**Interviewer:** The target is LST7, a protein from Saccharomyces cerevisiae, and the binder is an antibody Fv.

Target sequence: MSSTVISLAHFCDKHGPRIISVTQSAEKGTLGEELLVPDYPTESYCESCLLQFPEESTRSMRCFIEDVPFITTQYSSIRYQLLNSIIKRAFSEETMIYDNMPFIFFDDLRGLNLVIGFKLYDENARGNERRYCFILTVDSRSHDDSMKMLSEHWNFIIGGFDKMIAYIKNIHKSEFLGKNKTVENNLETLNNNAFIGSYLRANKSKFGRNLVSLTDDKFLFVRIHKWNSFLLHTVMNENKLP

Starting Fv: VH: QITLKESGPTLVKPTQTLTLTCTFSGFSLSTSGVAVSWIRQPPGKALEWLASIYWDDSKYNNPSLKSRLTVTKDTSKNQVVLTMTNMDPVDTATYYCARLEDYTYFDSWGQGTLVTVSS VL: DIQMTQSPSSLSTSVGDRVTITCRASQGISSYLAWYQQKPGKAPKLLIYEASSLESGVASRFSGSGSGTDFTFTISSLQPEDVATYFCQQFYSYPRTFGQGTKLEIK

In silico complex, binder last:
Amino acid sequence: MSSTVISLAHFCDKHGPRIISVTQSAEKGTLGEELLVPDYPTESYCESCLLQFPEESTRSMRCFIEDVPFITTQYSSIRYQLLNSIIKRAFSEETMIYDNMPFIFFDDLRGLNLVIGFKLYDENARGNERRYCFILTVDSRSHDDSMKMLSEHWNFIIGGFDKMIAYIKNIHKSEFLGKNKTVENNLETLNNNAFIGSYLRANKSKFGRNLVSLTDDKFLFVRIHKWNSFLLHTVMNENKLP
Amino acid sequence: QITLKESGPTLVKPTQTLTLTCTFSGFSLSTSGVAVSWIRQPPGKALEWLASIYWDDSKYNNPSLKSRLTVTKDTSKNQVVLTMTNMDPVDTATYYCARLEDYTYFDSWGQGTLVTVSS
Amino acid sequence: DIQMTQSPSSLSTSVGDRVTITCRASQGISSYLAWYQQKPGKAPKLLIYEASSLESGVASRFSGSGSGTDFTFTISSLQPEDVATYFCQQFYSYPRTFGQGTKLEIK
């Protein structure tokens, strides 16, 4: 059983703090089948909380790095019950700055947690923004062992999360529109009636959007899975990078 | 080194069933988003995707041929098998198997096998 | 089904010339397009993925651009070994579909 996991979480308008996906490893040389989530309907999930892979209805993905299986799964409150306290604390912390500033805290049951929050613009969301974070949870019986692991890999983990967050922000469509406001506004004024009608119809949807919709990248969760698996493999291998 | 190789008969009579085997190495069908796909190319014509089979046994068949196609896998043997029923001379083509990674494009191809359908 | 239309169907030009091939999708496919090179009697070889990313080991004279429905493949300076048929392929959805191909020859 893996003692270290990476979670992607957000603050859902309907559900409050909620994990979207959990990435973890299984024992080397196995397939990790026990970690795969069955393809069951989940009626408690809203659009913004769903993990979405291309071409499939499954809520899990598996890859292998040096014979170690890494599995990303849709969150389940039954399966990952102890992570609920982690995300509630992460989103309630006064020091969380959703601009890539990391912070850490210790939880008695789940150990040491490294959190980096970020925001995306979404006109369907309350306040026109959605709040996200990546969380590395180091589950160890010893606080000192967890701190040692984190300190040895600090720059690597922070850099890794920063790179994925930068990727997500760069492909998020609303950032490009914001950067070109003046030119686009002038063009849109020339076609005012058609634009206003389309804009109003689009903006009347009150349902949240998942990250695939916000980025227009159907492979986004595949990329997140592979990147988080790489980060975990490096940290768990205990081989330090030179 | 990723390799794929197609094997099976090169001459088939009309109405018969074609069975082709793709044997591969250098990757595993236990990885998510990985598929082995069958693509054919009639002489001098465009490529046509036939079928894909994924790590989780999810299958996609070309709708124009779906009742004729069956694709199966044996992950332990690194093999994927295509079965195509009711062969016709218009099905004469070079048949390729290819790897699809991360639900995307075909990054590695076999050398192909020419299958001729004639009486 | 997403239809992929290539232009031109054939092209004859001189070594050192710039070659441009276009591919149009019947609906928006974002950047989910690949370009392949196929030499006579050989399997296709991936050159460009995700519209503009160059595959490892592929010469830098090959490039791609575009998004949505209109895509362009370019050889900046044609070399003798580039004689082949070139195909685009969308990976936005199933069925995966290919362009009809562009046969490139040297004058």

What is the site like?

**Designer:** It combines loops, strands and a helical stretch, with hydrophobic side chains such as F64, F219 and V222 among charged ones such as E55, R223 and K226. All structures and outcomes here are computed, and none comes from a binding measurement. Antibody residues carry HC or LC for heavy or light chain, numbered sequentially along each; unprefixed residues are the target's.

**Interviewer:** Round one makes HC S30L, HC A35S and HC N61Y. What happens?

**Designer:** Predicted affinity increases, and this becomes the current lead. In CDR-H1, HC L30 keeps the serine's backbone hydrogen bond to R62 and its contact with F64. Leucine may suit that aromatic ring better. The other two positions make no lasting target contact, but the credit cannot be divided.

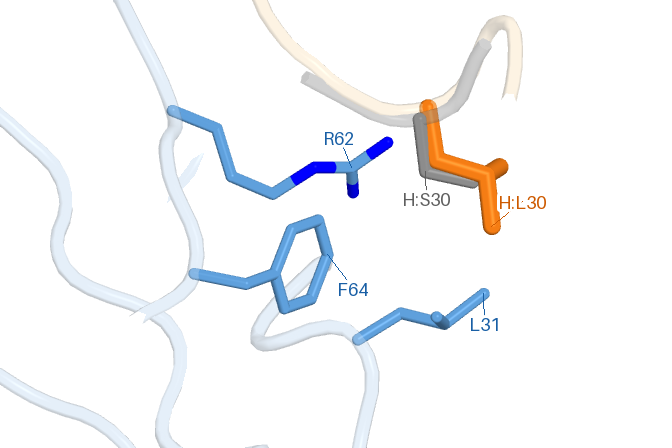
HC S30L near L31, R62 and F64, with the old side chain gray, the new one orange and target residues blue. Throughout, dashed lines are the polar contacts of just the one model drawn; the description keeps to bonds found in a majority of the models.

**Interviewer:** What about HC S52L, HC D57R and HC S108Y?

**Designer:** That set comes out behind in the prediction. None of these positions, two in CDR-H2 and one in CDR-H3, engages the target before or after. Elsewhere, LC Y94 loses contact with E55, and gains that include an HC E101 salt bridge to K226 apparently do not compensate.

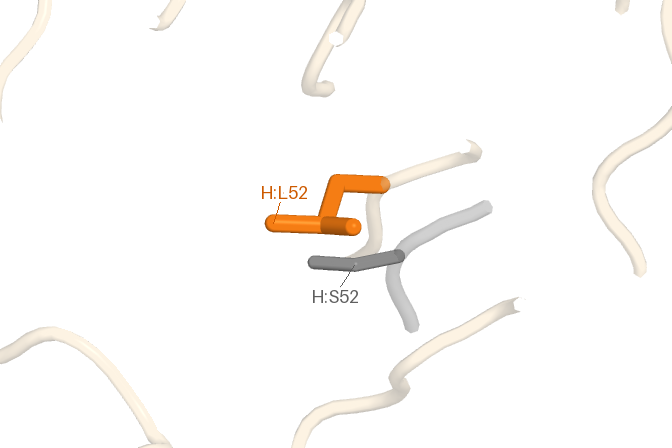
HC S52L, with no target residue close enough to draw.

**Interviewer:** And just HC D57R with HC S108Y?

**Designer:** Predicted affinity decreases sharply against the current lead. The same salt bridge appears and the same LC Y94 contact goes. HC S52L therefore seems to have softened the damage, though not by touching the target.

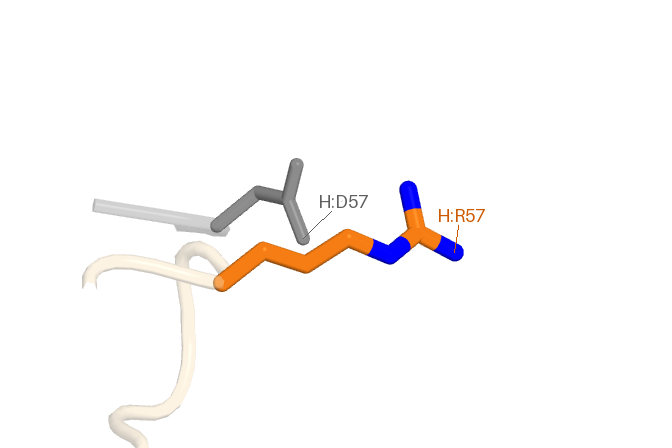
HC D57R, with no target residue in drawing range.

**Interviewer:** Round four combines HC S37G with HC D57R and HC S108Y.

**Designer:** This is predicted to be strongly deleterious. The Fv cannot be placed reliably on the target, so there are no contacts to interpret. Glycine might loosen the base of CDR-H1, but the other two mutations already fare badly without it.

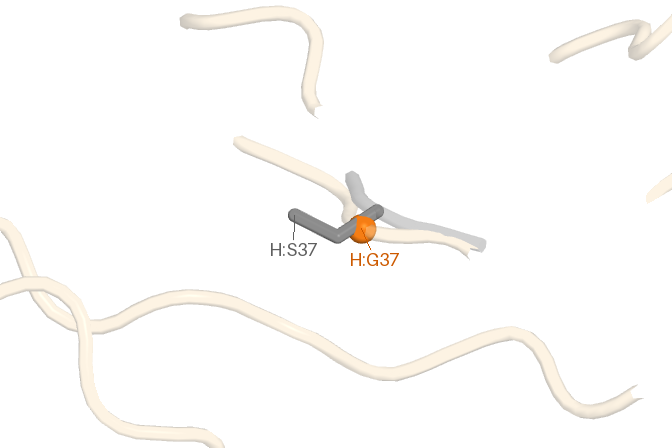
HC S37G, with the old binder laid onto the new pose and no target residue near enough to show.

**Interviewer:** How do HC L30T, HC D57R and HC Y61N fare?

**Designer:** Together they are expected to hurt, so the current lead stays. HC T30 retains the R62 backbone bond and the F64 contact, and also meets L31. The other two positions stay off the target, leaving the loss unexplained by contacts.

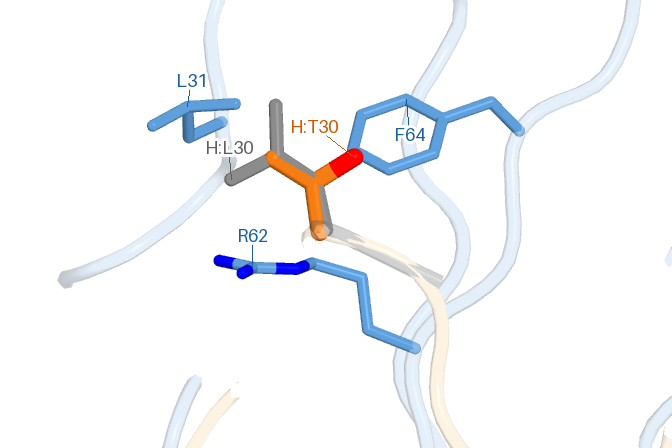
HC L30T beside target residues L31, R62 and F64.

**Interviewer:** Round six pairs HC S58K with LC S30N.

**Designer:** The pair comes out ahead in the prediction and joins the current lead. In CDR-H2, HC S58 only grazes S57, whereas the longer lysine rests against it. In CDR-L1, LC N30 hydrogen-bonds to both the backbone and side chain of D216, where serine had no stable partner. Extra reach plausibly helps at both positions, though neither mutation is tested alone.

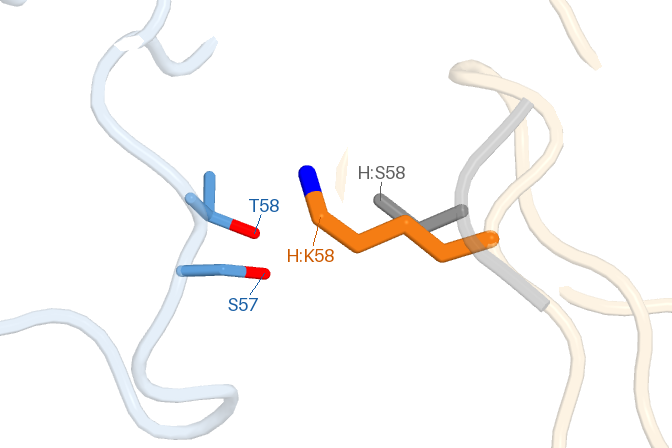
HC S58K with target residues S57 and T58.

**Interviewer:** What do HC S35A and HC Y60R do?

**Designer:** Predicted affinity decreases. HC Y60, in CDR-H2, both lies against E55 and hydrogen-bonds to it; arginine replaces that with a salt bridge. Charge pairing may be a poor trade for the ring's packing, but reverting HC position 35, which has no direct contact, could also contribute.

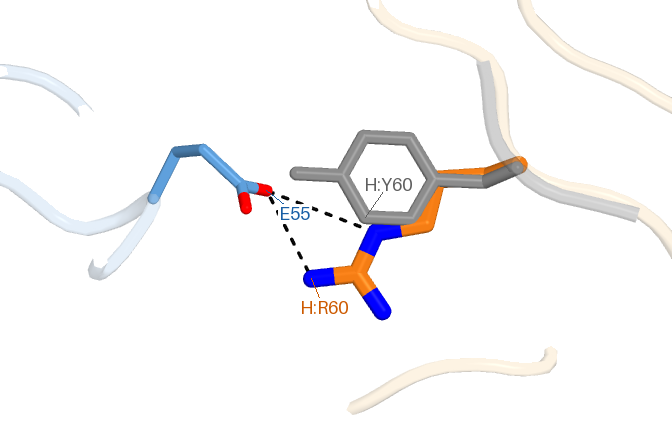
HC Y60R and target residue E55.

**Interviewer:** And the reversion HC Y61N alone?

**Designer:** It is predicted to be neutral and is not kept. Neither side chain at this CDR-H2 position holds on to the target, although contacts shift elsewhere. That suggests the first round's gain owes more to its other two mutations.

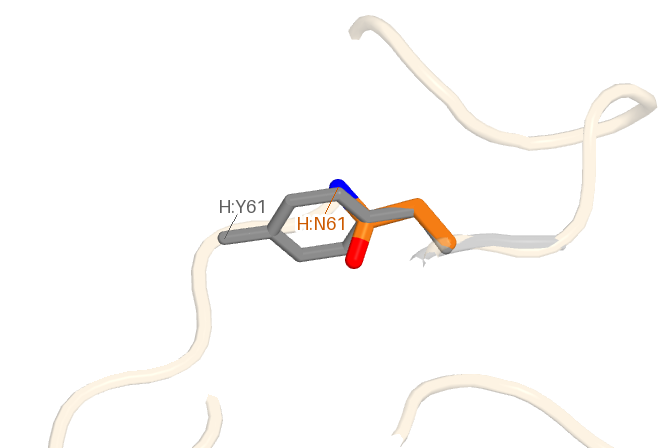
HC Y61N, with no target residue close enough to appear.

**Interviewer:** Round nine brings HC L30R, HC Y61N and HC E101Q.

**Designer:** They finish level with the current lead in the prediction. HC R30 keeps the R62 backbone bond and lies against F64 and L31, so its long aliphatic stem can probably stand in for leucine. In CDR-H3, HC E101Q gives up only a marginal contact with K226.

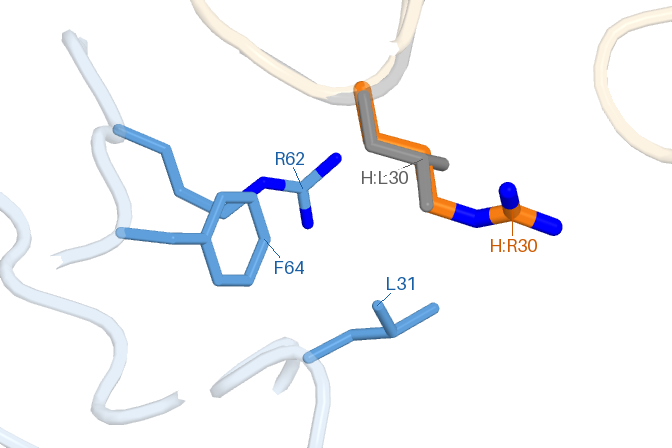
HC L30R among target residues L31, R62 and F64.

**Interviewer:** Suppose HC L30R comes with HC D56E and LC E55Q?

**Designer:** Predicted affinity is essentially unchanged, and nothing carries forward. HC R30 again preserves the R62 and F64 contacts. HC D56E, in CDR-H2, loses a faint touch on T58, and LC position 55, in CDR-L2, engages nothing on the target either way. HC K58 gains a salt bridge to the target's E55, without evident net benefit.

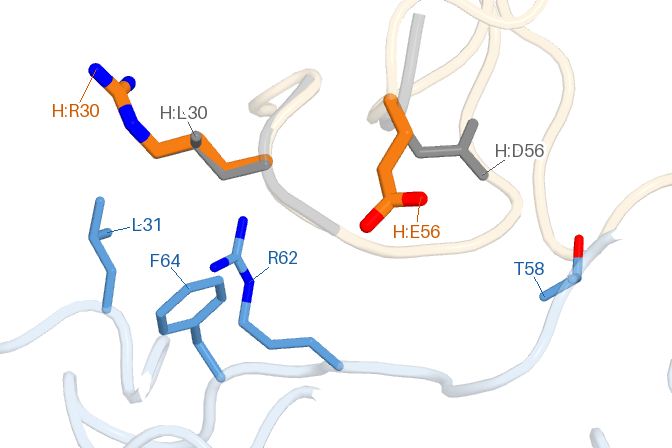
HC L30R and HC D56E with L31, T58, R62 and F64.

**Interviewer:** What about only HC L30R and HC Y61N?

**Designer:** That is also predicted to be neutral, leaving the current lead in place. Arginine keeps leucine's contacts and adds L31. Since HC Y61N alone changes little, the two side chains look interchangeable at HC position 30 in this setting.

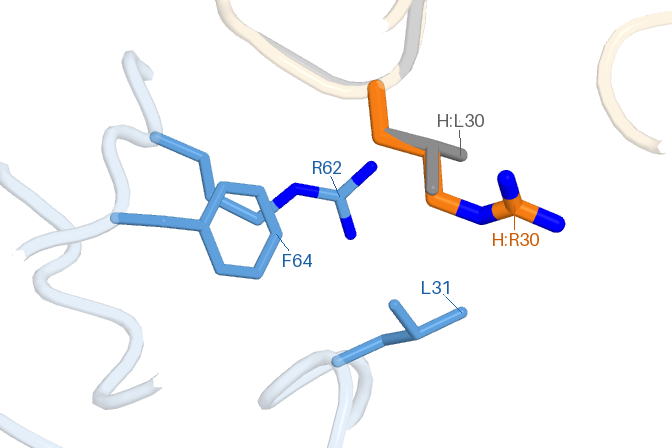
HC L30R shown against L31, R62 and F64.

**Interviewer:** Round twelve combines HC L30R, HC D56E, HC D57R and HC Y61N.

**Designer:** Predicted affinity increases slightly, and all four enter the current lead. HC R30 now forms a salt bridge with D67 while keeping R62 and F64. HC E56 only brushes T58, as the aspartate did, and the other two make no lasting contact. The bridge may explain the gain, but earlier arginine variants lack it, so it seems to depend on the combination. HC D57R is tolerated here, which casts suspicion on HC S108Y in the earlier large losses.

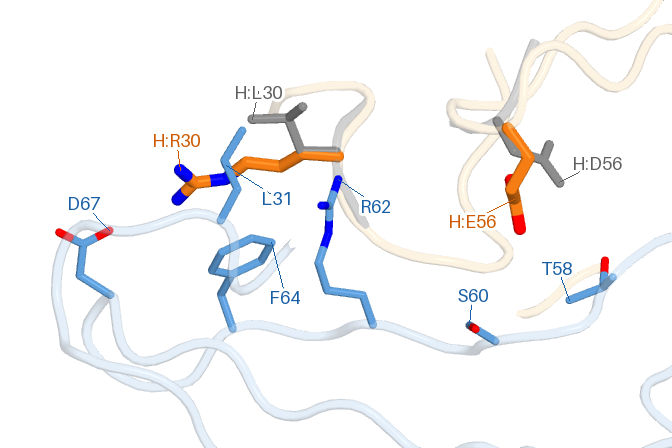
HC L30R and HC D56E with L31, T58, S60, R62, F64 and D67.

**Interviewer:** What does HC E101Q do by itself?

**Designer:** It is expected neither to help nor to hurt, and the glutamate stays. HC E101 hardly reaches K226, and glutamine makes no persistent contact, so this charge probably contributes little.

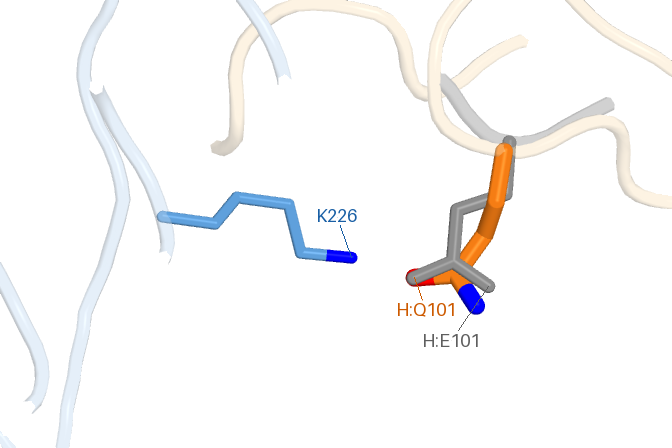
HC E101Q near target residue K226.

**Interviewer:** And LC Y94W?

**Designer:** It comes out behind in the prediction. In the current lead, this CDR-L3 tyrosine just skims E55, whereas tryptophan hydrogen-bonds to it. HC K58 also gains a hydrogen bond to S57, but HC R30 loses its bridge to D67. The bulkier ring may shift the Fv, paying for a local bond elsewhere.

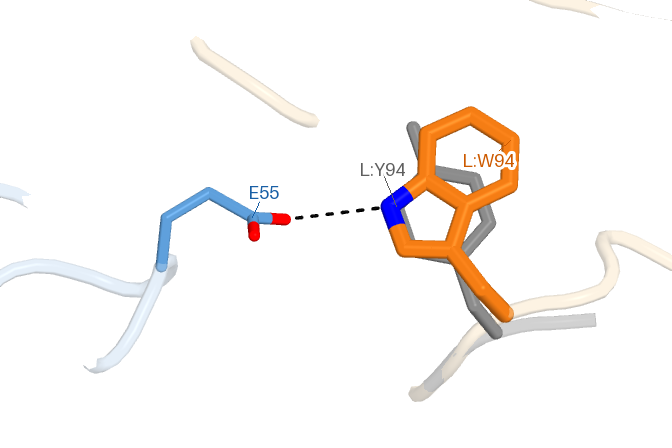
LC Y94W next to target residue E55.

**Interviewer:** How about HC R30L, HC S32D and HC Y103D?

**Designer:** They are expected to hurt badly, and no dependable bound arrangement emerges. In the current lead, HC S32 fits against M61 and R62 and bonds to the R62 backbone, while HC Y103 in CDR-H3 touches P54, E55, M61 and V222. Aspartates would plausibly bury charge in these snug places, one beside acidic E55, and leucine cannot bridge to D67. Their separate shares are unknown.

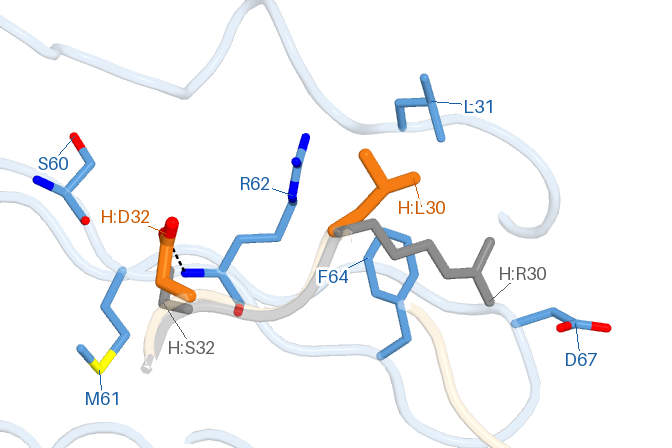
HC S32D and HC R30L with L31, S60, M61, R62, F64 and D67.

**Interviewer:** Which design is best overall?

**Designer:** The one from round twelve, which comes out far ahead of the start in the prediction, with a confidently modelled interface. It carries HC S30R, HC A35S, HC D56E, HC D57R, HC S58K and LC S30N.

Its sequence: VH: QITLKESGPTLVKPTQTLTLTCTFSGFSLRTSGVSVSWIRQPPGKALEWLASIYWERKKYNNPSLKSRLTVTKDTSKNQVVLTMTNMDPVDTATYYCARLEDYTYFDSWGQGTLVTVSS VL: DIQMTQSPSSLSTSVGDRVTITCRASQGINSYLAWYQQKPGKAPKLLIYEASSLESGVASRFSGSGSGTDFTFTISSLQPEDVATYFCQQFYSYPRTFGQGTKLEIK

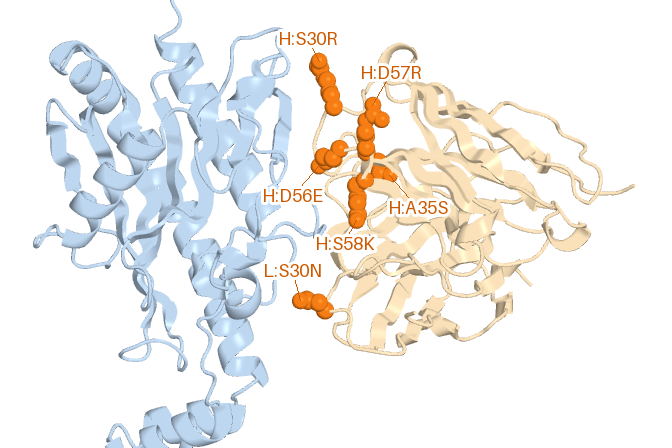
The whole final complex, with the target pale blue, the binder pale orange and side chains that differ from the start as orange spheres.

**Interviewer:** So what does this target want from a binder?

**Designer:** The predictions favor an interface rich in aromatics: HC Y103 between P54 and V222, HC W55 on L36 and R62, HC Y60 on E55, and LC Y32 and LC F91 joining HC T104 around F219. Acidic HC D102 and LC E50 pair with K226 and R223, while small HC S32 bonds to the R62 backbone. Most of these are never varied, so their importance is inferred from modelled contacts.

The better designs add a long side chain at HC position 30 that covers F64, perhaps best an arginine reaching D67, plus HC K58 against S57 and an amide at LC position 30 for D216. The predictions disfavor tryptophan at LC position 94, along with the combinations containing HC Y60R, HC S108Y, or aspartates at HC positions 32 and 103. They favor preserving existing packing, since a new hydrogen bond or salt bridge does not reliably raise predicted affinity.